# Mutating a nanobody against a Halobacteriales regulator

The starting design is a nanobody that lies across the helices and neighboring strands of its target, a putative transcriptional regulator from Halobacteriales. All structures and binding effects described here are computed, not measured.

Target sequence: MAEADHSSARDDEATTNDRFDDLVVDEGPTLDNALTCVFDIHHHEVRTYNALLDRPASTVAELSAELDRDRSNVNRSLATLREKGLARRERRLLDGGGHVYQYSATPLSETRELLHDTLEAWATTAHEEIETFDPSP

Starting nanobody: EVQLVESGGGVVQPGGSLRLSCVASRIDVRTRPMAWYRQTPGNQRDWLATILTSGSTYYADSVKGRFTVSRDNAKNTVYLQMNSLRPEDTALYYCRDFVKGYWGQGTLVTVSS

This is the structural model for those sequences.
């Protein structure tokens, strides 16, 4: 009956019996969990990254159509990916004048190296934070 | 608190060189990937270069062969050596810590003929 009060998912319902158990998840590590926890990369960013791997040099309009997301949301996901080093852009001149940005994913081999390196550094930082944990008052 | 302080910006003629510095406090540049970005007015920051803890480096195509990122662990500092500067390199340059997501304040580079 105590297990009925314990949730492994983040929802609005309050946990009731053991606050330390709320820190321990039931699932083992997955790529999705690592991306969310370490990089603050969520489902829409992953979808956007994969779309860019499949179709390099995409515009926001092309991504918006492919992902069935409005342009402002696609732009937000692209900004997050670029800030995390997972996407890059270049400016392209249009035939009738003006400019458009084209986006590409960081190549998968570079992405893997960055993810491993960042996760290792993140874990070291987390250990330091755990060592200074003091639940007083 | 963590601070990243960029310096070394200035005014330079096309074809010139500058070396930017990013001095870190309360984080160790040896233990995390570090990167350089730049920003022009009205635009988001653009990634330029990353240095991993292993020392491996990656560059955006627009700067590859002209810019070199490096690290001096004794001074807790990351550098960006910029050669063959062009007017389109004019921007505010930032360094970044990927682990805690910190940005520096930026240093202005102006390349003008």
């Amino acid at each position: 009956m105590a297990e009925a009060d314990h949730s492994s998912a983040r929802d609005d319902e309050a946990t009731t019996n053991d606050r330390f158990d709320d820190l321990v998840v039931d699932e083992g590590p997955t790529l999705d969990n690592a991306l969310t926890c370490v990089f603050d990369i969520h489902h829409h960013e992953v979808r956007t990254y994969n779309a860019l791997l499949d179709r390099p040099a995409s515009t926001v309009a092309e991504l918006s159509a492919e992902l069935d997301r409005d342009r402002s949301n696609v732009n937000r996901s692209l900004a997050t990916l670029r800030e995390k080093g997972l996407a890059r852009r270049e400016r392209r001149l249009l035939d009738g004048g003006g400019h458009v940005y084209q986006y590409s994913a960081t190549p998968l081999s570079e992405t893997r190296e960055l993810l491993h390196d960042t996760l290792e550094a993140w874990a070291t930082t987390a250990h330091e934070e755990i060592e200074t944990f003091d639940p007083s008052p | 608190e963590v601070q990243l302080v960029e310096s070394g910006g200035g005014v330079v003629q096309p074809g010139g060189s500058l070396r930017l510095s990013c001095v870190a406090s309360r984080i160790d540049v040896r233990t995390r990937p570090m990167a350089w970005y730049r920003q022009t007015p009205g635009n988001q920051r653009d990634w330029l270069a990353t240095i991993l803890t292993s020392g491996s480096t990656y560059y955006a195509d627009s700067v590859k062969g002209r810019f070199t990122v490096s690290r001096d662990n004794a001074k807790n500092t990351v550098y960006l050596q910029m050669n063959s500067l062009r007017p389109e390199d004019t921007a505010l340059y930032y360094c970044r810590d990927f682990v805690k997501g910190y940005w520096g304040q930026g240093t202005l580079v102006t390349v003008s003929s």

Numbering runs sequentially along each chain, not by an antibody scheme. The nanobody's CDR1 and CDR2 loops meet the target's helical surface from Glu110 to Thr118, while CDR3 reaches from the target's Glu83 to its Glu129. The framework also takes part: its Asp46 forms salt bridges with target Arg82 and Arg89, and its Trp47 rests against target Arg88.

Every mutation is in the nanobody, and each mutant is compared with the baseline, the best design up to that point.

## 1. Leu52Pro/Tyr58Lys/Phe98Met

In CDR2, Leu52 lies against target Glu113, Leu114 and Asp117, while Tyr58 touches Glu110 and hydrogen-bonds to Glu113. In CDR3, Phe98 covers target Lys84, Gly85 and Leu114. Computed binding goes down sharply, and no reliable pose emerges. Losing three packing groups together may be too much, and proline could also distort CDR2.

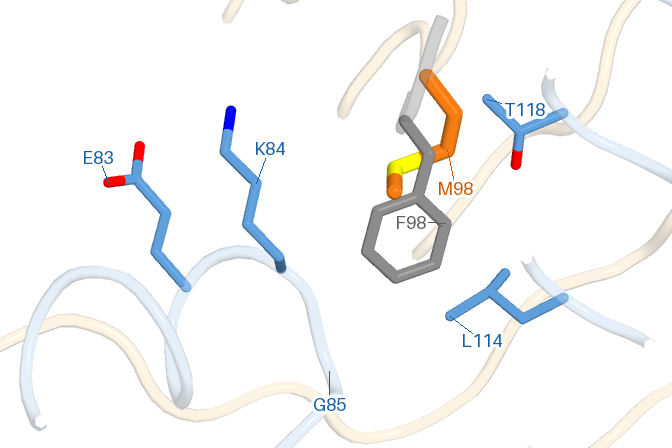
Phe98Met near target Lys84, Gly85 and Leu114, with the old side chain gray, the new one orange and target residues blue. Dashes in these pictures mark polar contacts in a single prediction; a bond that most other predictions lack is treated as absent in the text.

## 2. Tyr58Asn/Phe98Tyr

This mutant shortens the residue facing target Glu110 and Glu113 and adds a hydroxyl to the ring over Gly85. Computed binding goes down. Asn58 loses the hydrogen bond to Glu113. Tyr98 gains one to the target's Lys84 backbone but leaves Gly85, and several framework hydrogen bonds disappear, suggesting a less favorable seating.

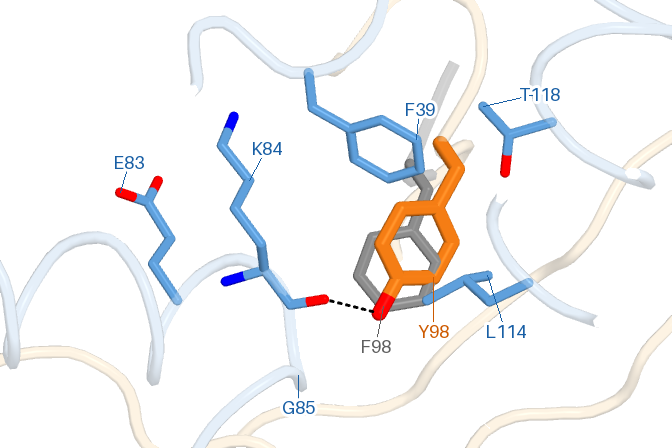
Phe98Tyr beside target Lys84, Gly85 and Leu114.

## 3. Tyr58Arg/Phe98His

Arginine replaces the tyrosine beside the target's two glutamates, and histidine replaces the ring spanning target Lys84 to Leu114. Again, computed binding goes down. Arg58 forms salt bridges with Glu110 and Glu113, but His98 touches only Lys84. Lost nonpolar packing may outweigh the new charge pairs.

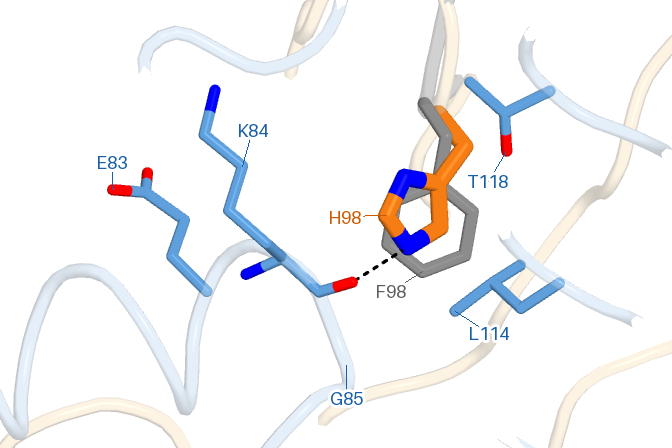
Phe98His with target Lys84, Gly85 and Leu114.

## 4. Thr53Asn/Phe98Leu

Thr53 in CDR2 holds target Asp117 through backbone and side-chain hydrogen bonds, while Phe98 supplies a flat face against Gly85 and Leu114. Computed binding goes down steeply, leaving the pose uncertain. Either the threonine's geometry or the ring's shape could be the critical loss.

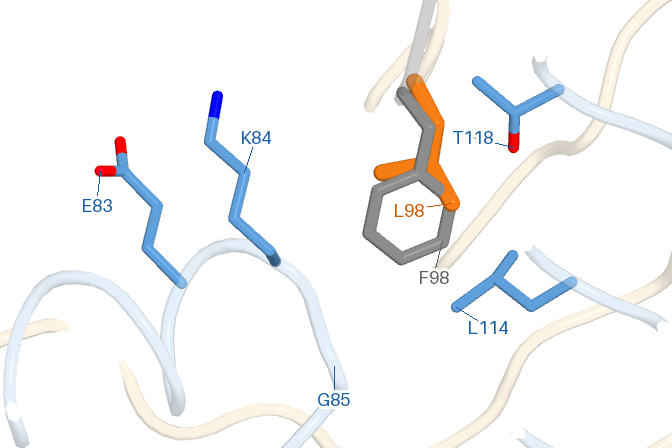
Phe98Leu near target Lys84, Gly85 and Leu114.

## 5. Pro33Gln

Pro33 in CDR1 nestles against target Leu114, Asp117 and Thr118. With glutamine there, computed binding goes down by a large margin. Gln33 hydrogen-bonds to Asp117 and Thr118 but abandons Leu114, and several framework hydrogen bonds are lost. Polar contacts apparently cannot replace the fit of proline's compact, rigid ring.

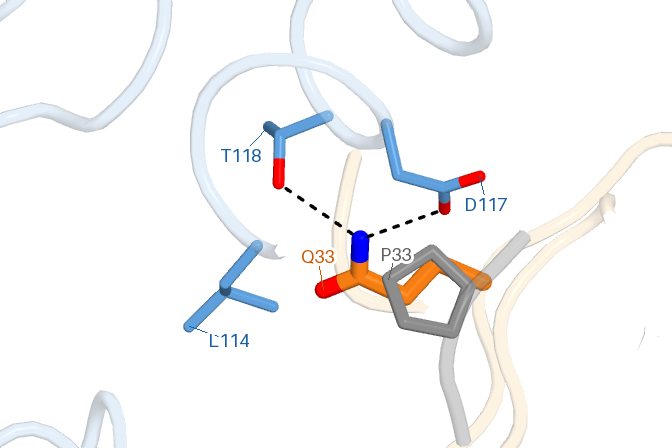
Pro33Gln facing target Leu114, Asp117 and Thr118.

## 6. Arg32Gly/Pro33Ser/Phe98Asn

Arg32 only grazes target Asp117, Ala121 and Thr125, whereas Pro33 and Phe98 both press on Leu114. Computed binding goes down heavily, and the nanobody cannot be placed reliably. A looser CDR1 and reduced nonpolar cover for Leu114 are plausible causes.

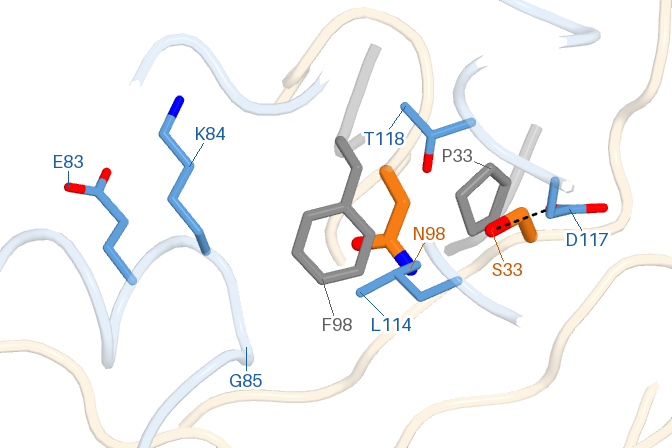
Phe98Asn and Pro33Ser around target Lys84, Leu114 and Thr118.

## 7. Gly101Tyr

The nanobody's Gly101, in CDR3, has no consistent contact with the target. With tyrosine there, computed binding stays about level, so the baseline stands. The new side chain leans on and hydrogen-bonds to target Lys84, which is no longer close to the nanobody's Arg96. The contacts do not explain why this brings no gain.

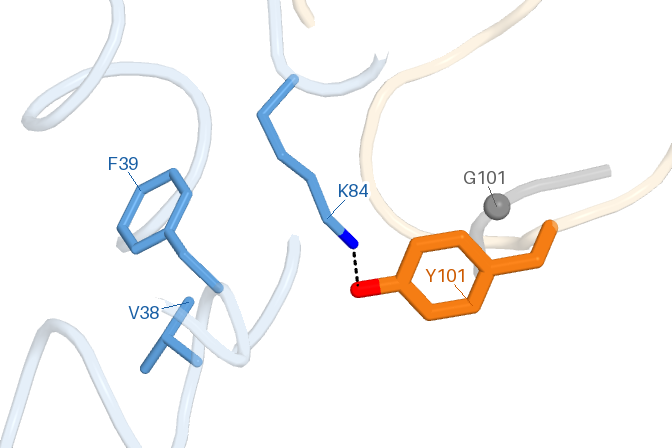
Gly101Tyr near target Val38, Phe39 and Lys84.

## 8. Leu52Arg/Tyr59Phe/Phe98Glu

Charged residues replace Leu52 and Phe98, both packed against target Leu114, while Tyr59, which brushes target Arg88, loses its hydroxyl. Computed binding goes far down, with no dependable pose. The likely difficulty is burying charges against a leucine, even with oppositely charged target residues nearby.

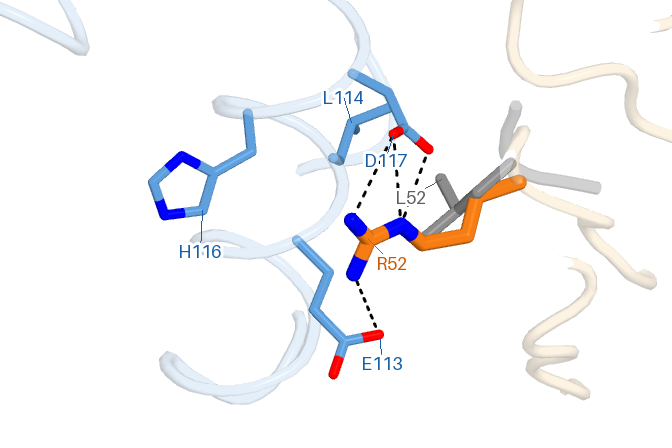
Leu52Arg beside target Glu113, Leu114 and Asp117.

## 9. Arg96His

Arg96 in CDR3 packs against target Glu83 and hydrogen-bonds to its backbone, but also sits near the like-charged Lys84. Computed binding goes up, and this mutant becomes the baseline. His96 touches Glu83 only lightly, while framework Gln44 trades a hydrogen bond with target Arg89 for one with the Ala79 backbone. A shorter, mostly neutral side chain may ease repulsion and let the framework settle.

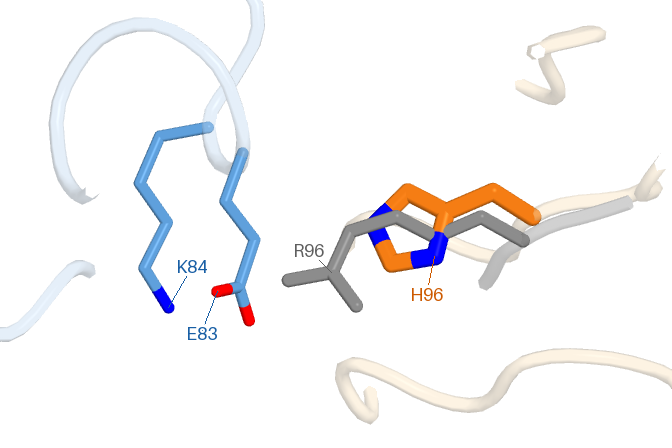
Arg96His next to target Glu83 and Lys84.

## 10. His96Gln

Glutamine now replaces the histidine that skims target Glu83. Computed binding goes down, so histidine stays. Gln96 makes similarly faint contact, and Gln44 loses its hydrogen bond to target Ala79. Since glutamine is also neutral, charge alone seems insufficient to explain histidine's advantage; ring shape may matter.

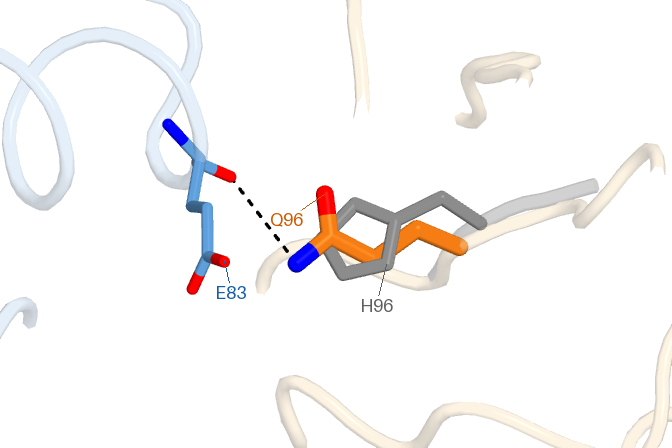
His96Gln beside target Glu83.

## 11. Thr31Ile/Tyr59Phe/Val99Pro

Thr31 in CDR1 and Tyr59 lightly touch target Ala121 and Arg88, respectively, while Val99 in CDR3 rests on Thr118, Ala121 and Trp122. Computed binding is essentially unchanged, and the mutations are not kept. Ile31 reaches target Thr124, Phe59 still brushes Arg88, and Pro99 gives up Ala121. Gains and losses may cancel.

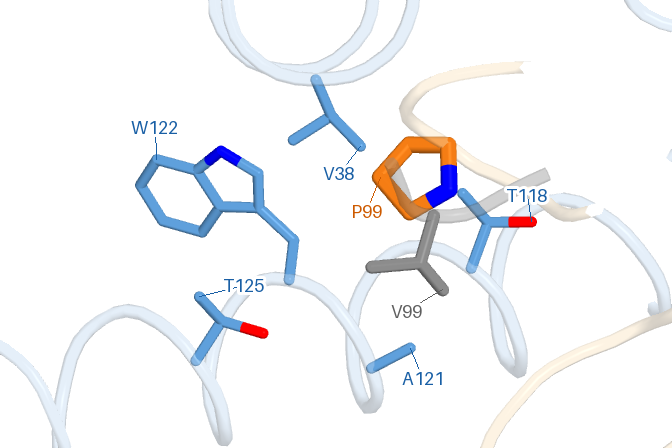
Val99Pro near target Thr118, Ala121 and Trp122.

## 12. Pro33Leu/Tyr58Thr

Leucine replaces the proline against target Leu114, Asp117 and Thr118, and threonine replaces the tyrosine reaching Glu110 and Glu113. Computed binding goes down severely, without a trustworthy pose. Leucine may be too bulky despite being nonpolar, or threonine too short.

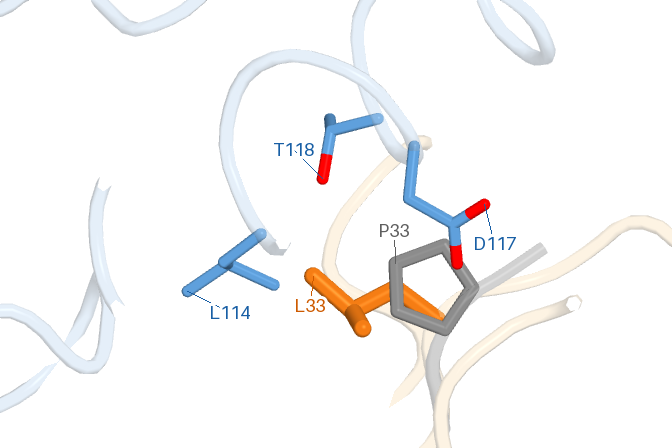
Pro33Leu, laid onto the baseline's pose, with target Leu114, Asp117 and Thr118.

## 13. Thr31Ala/Pro33Thr/Leu52Ala

This mutant alters Thr31, at the edge near target Ala121, along with Pro33 and Leu52, which share target Leu114 and Asp117. Computed binding goes down drastically, and no convincing pose is found. Changing both neighbors probably disrupts the close fit along the helix.

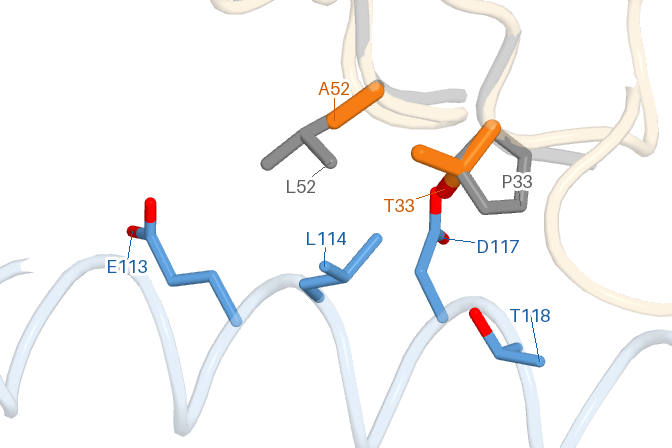
Pro33Thr and Leu52Ala, laid onto the baseline's pose, with target Glu113, Leu114, Asp117 and Thr118.

## 14. Thr31Ser/Ser56Arg/Lys100Phe

Thr31 grazes target Ala121, Ser56 in CDR2 has no stable partner, and Lys100 in CDR3 now lies against target Thr125. Computed binding goes up, and all three mutations enter the baseline. Ser31 remains marginal, Arg56 forms a salt bridge with target Glu113, and Phe100 packs against Trp122 and Thr125. The charge pair and the aromatic packing could each help, but their contributions are not separated.

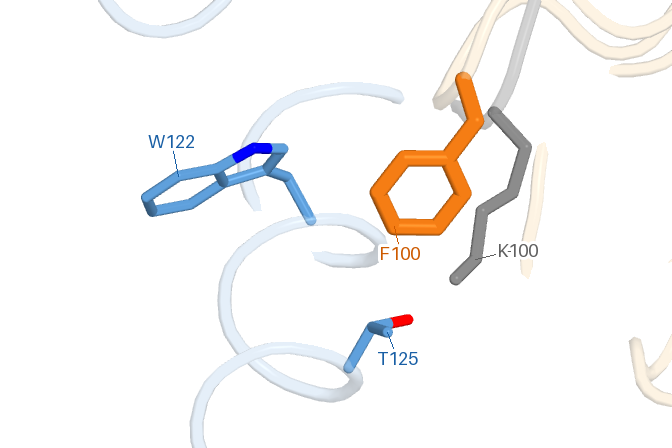
Lys100Phe with target Trp122 and Thr125.

## 15. Asp28Lys/Gly101Tyr

Neither Asp28 in CDR1 nor Gly101 has a steady target contact. With both replaced, computed binding goes up, giving a new baseline. Lys28 remains unpaired, while the new tyrosine packs against target Glu83 and Lys84. The nanobody's Phe98 backbone and Trp103 gain hydrogen bonds to target Thr118 and Glu83, respectively.

Gly101Tyr alone made little difference in mutant 7. The gain may therefore depend on the intervening mutations, or on Lys28 suiting the target's overall negative charge.

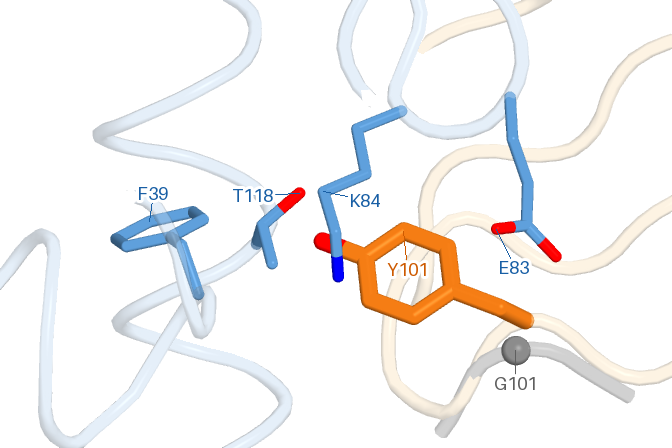
Gly101Tyr among target Phe39, Glu83 and Lys84.

## 16. Pro33Thr

Threonine alone now replaces the proline set against target Leu114, Asp117 and Thr118. Computed binding goes down sharply. Thr33 keeps contact with Leu114 and hydrogen-bonds to Asp117, but Thr118 loses both this residue's packing and its hydrogen bond to the Phe98 backbone. As with glutamine, added hydrogen bonding seems a poor exchange for proline's shape and rigidity.

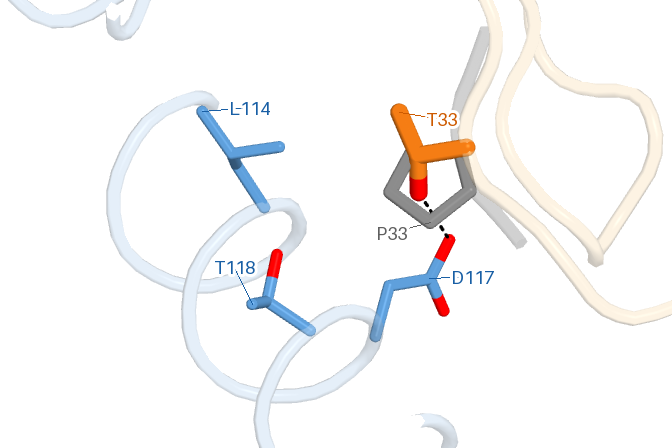
Pro33Thr against target Leu114, Asp117 and Thr118.

## The resulting design

Mutant 15 is the best overall, carrying Asp28Lys/Thr31Ser/Ser56Arg/Arg96His/Lys100Phe/Gly101Tyr. Its computed binding is far above the starting design's, and its interface is predicted with confidence.

Final nanobody: EVQLVESGGGVVQPGGSLRLSCVASRIKVRSRPMAWYRQTPGNQRDWLATILTSGRTYYADSVKGRFTVSRDNAKNTVYLQMNSLRPEDTALYYCHDFVFYYWGQGTLVTVSS

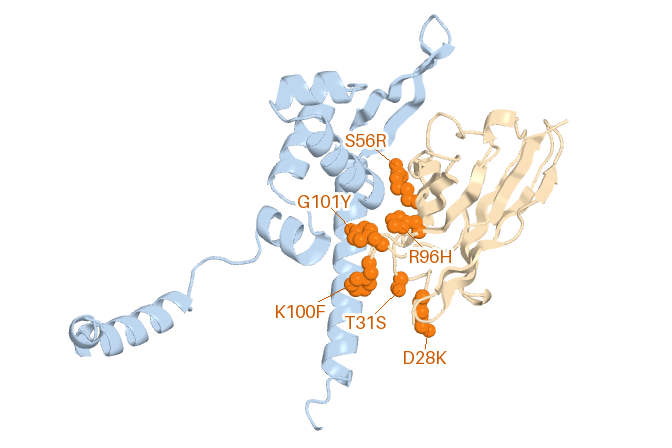
The final complex, with the target pale blue, the nanobody pale orange and side chains that differ from the start as orange spheres.

## What this target wants from a binder

The predictions favor close nonpolar packing around target Leu114, supplied by the nanobody's Pro33, Leu52 and Phe98. Thr53 and Tyr58 add hydrogen bonds to target Asp117 and Glu113. Every mutant altering one of these five lowers computed binding, although only Pro33 is tested alone. The framework, never mutated, contributes an acidic Asp46 against target Arg82 and Arg89 and an aromatic Trp47 against Arg88.

Around this core, the predictions favor histidine over arginine or glutamine at nanobody position 96. As parts of combinations, they also favor arginine at 56 facing target Glu113, and aromatic rings at 100 and 101 against target Trp122 and Lys84, respectively. They argue against replacing Pro33, placing charges against target Leu114, or giving up established packing for an extra hydrogen bond or salt bridge.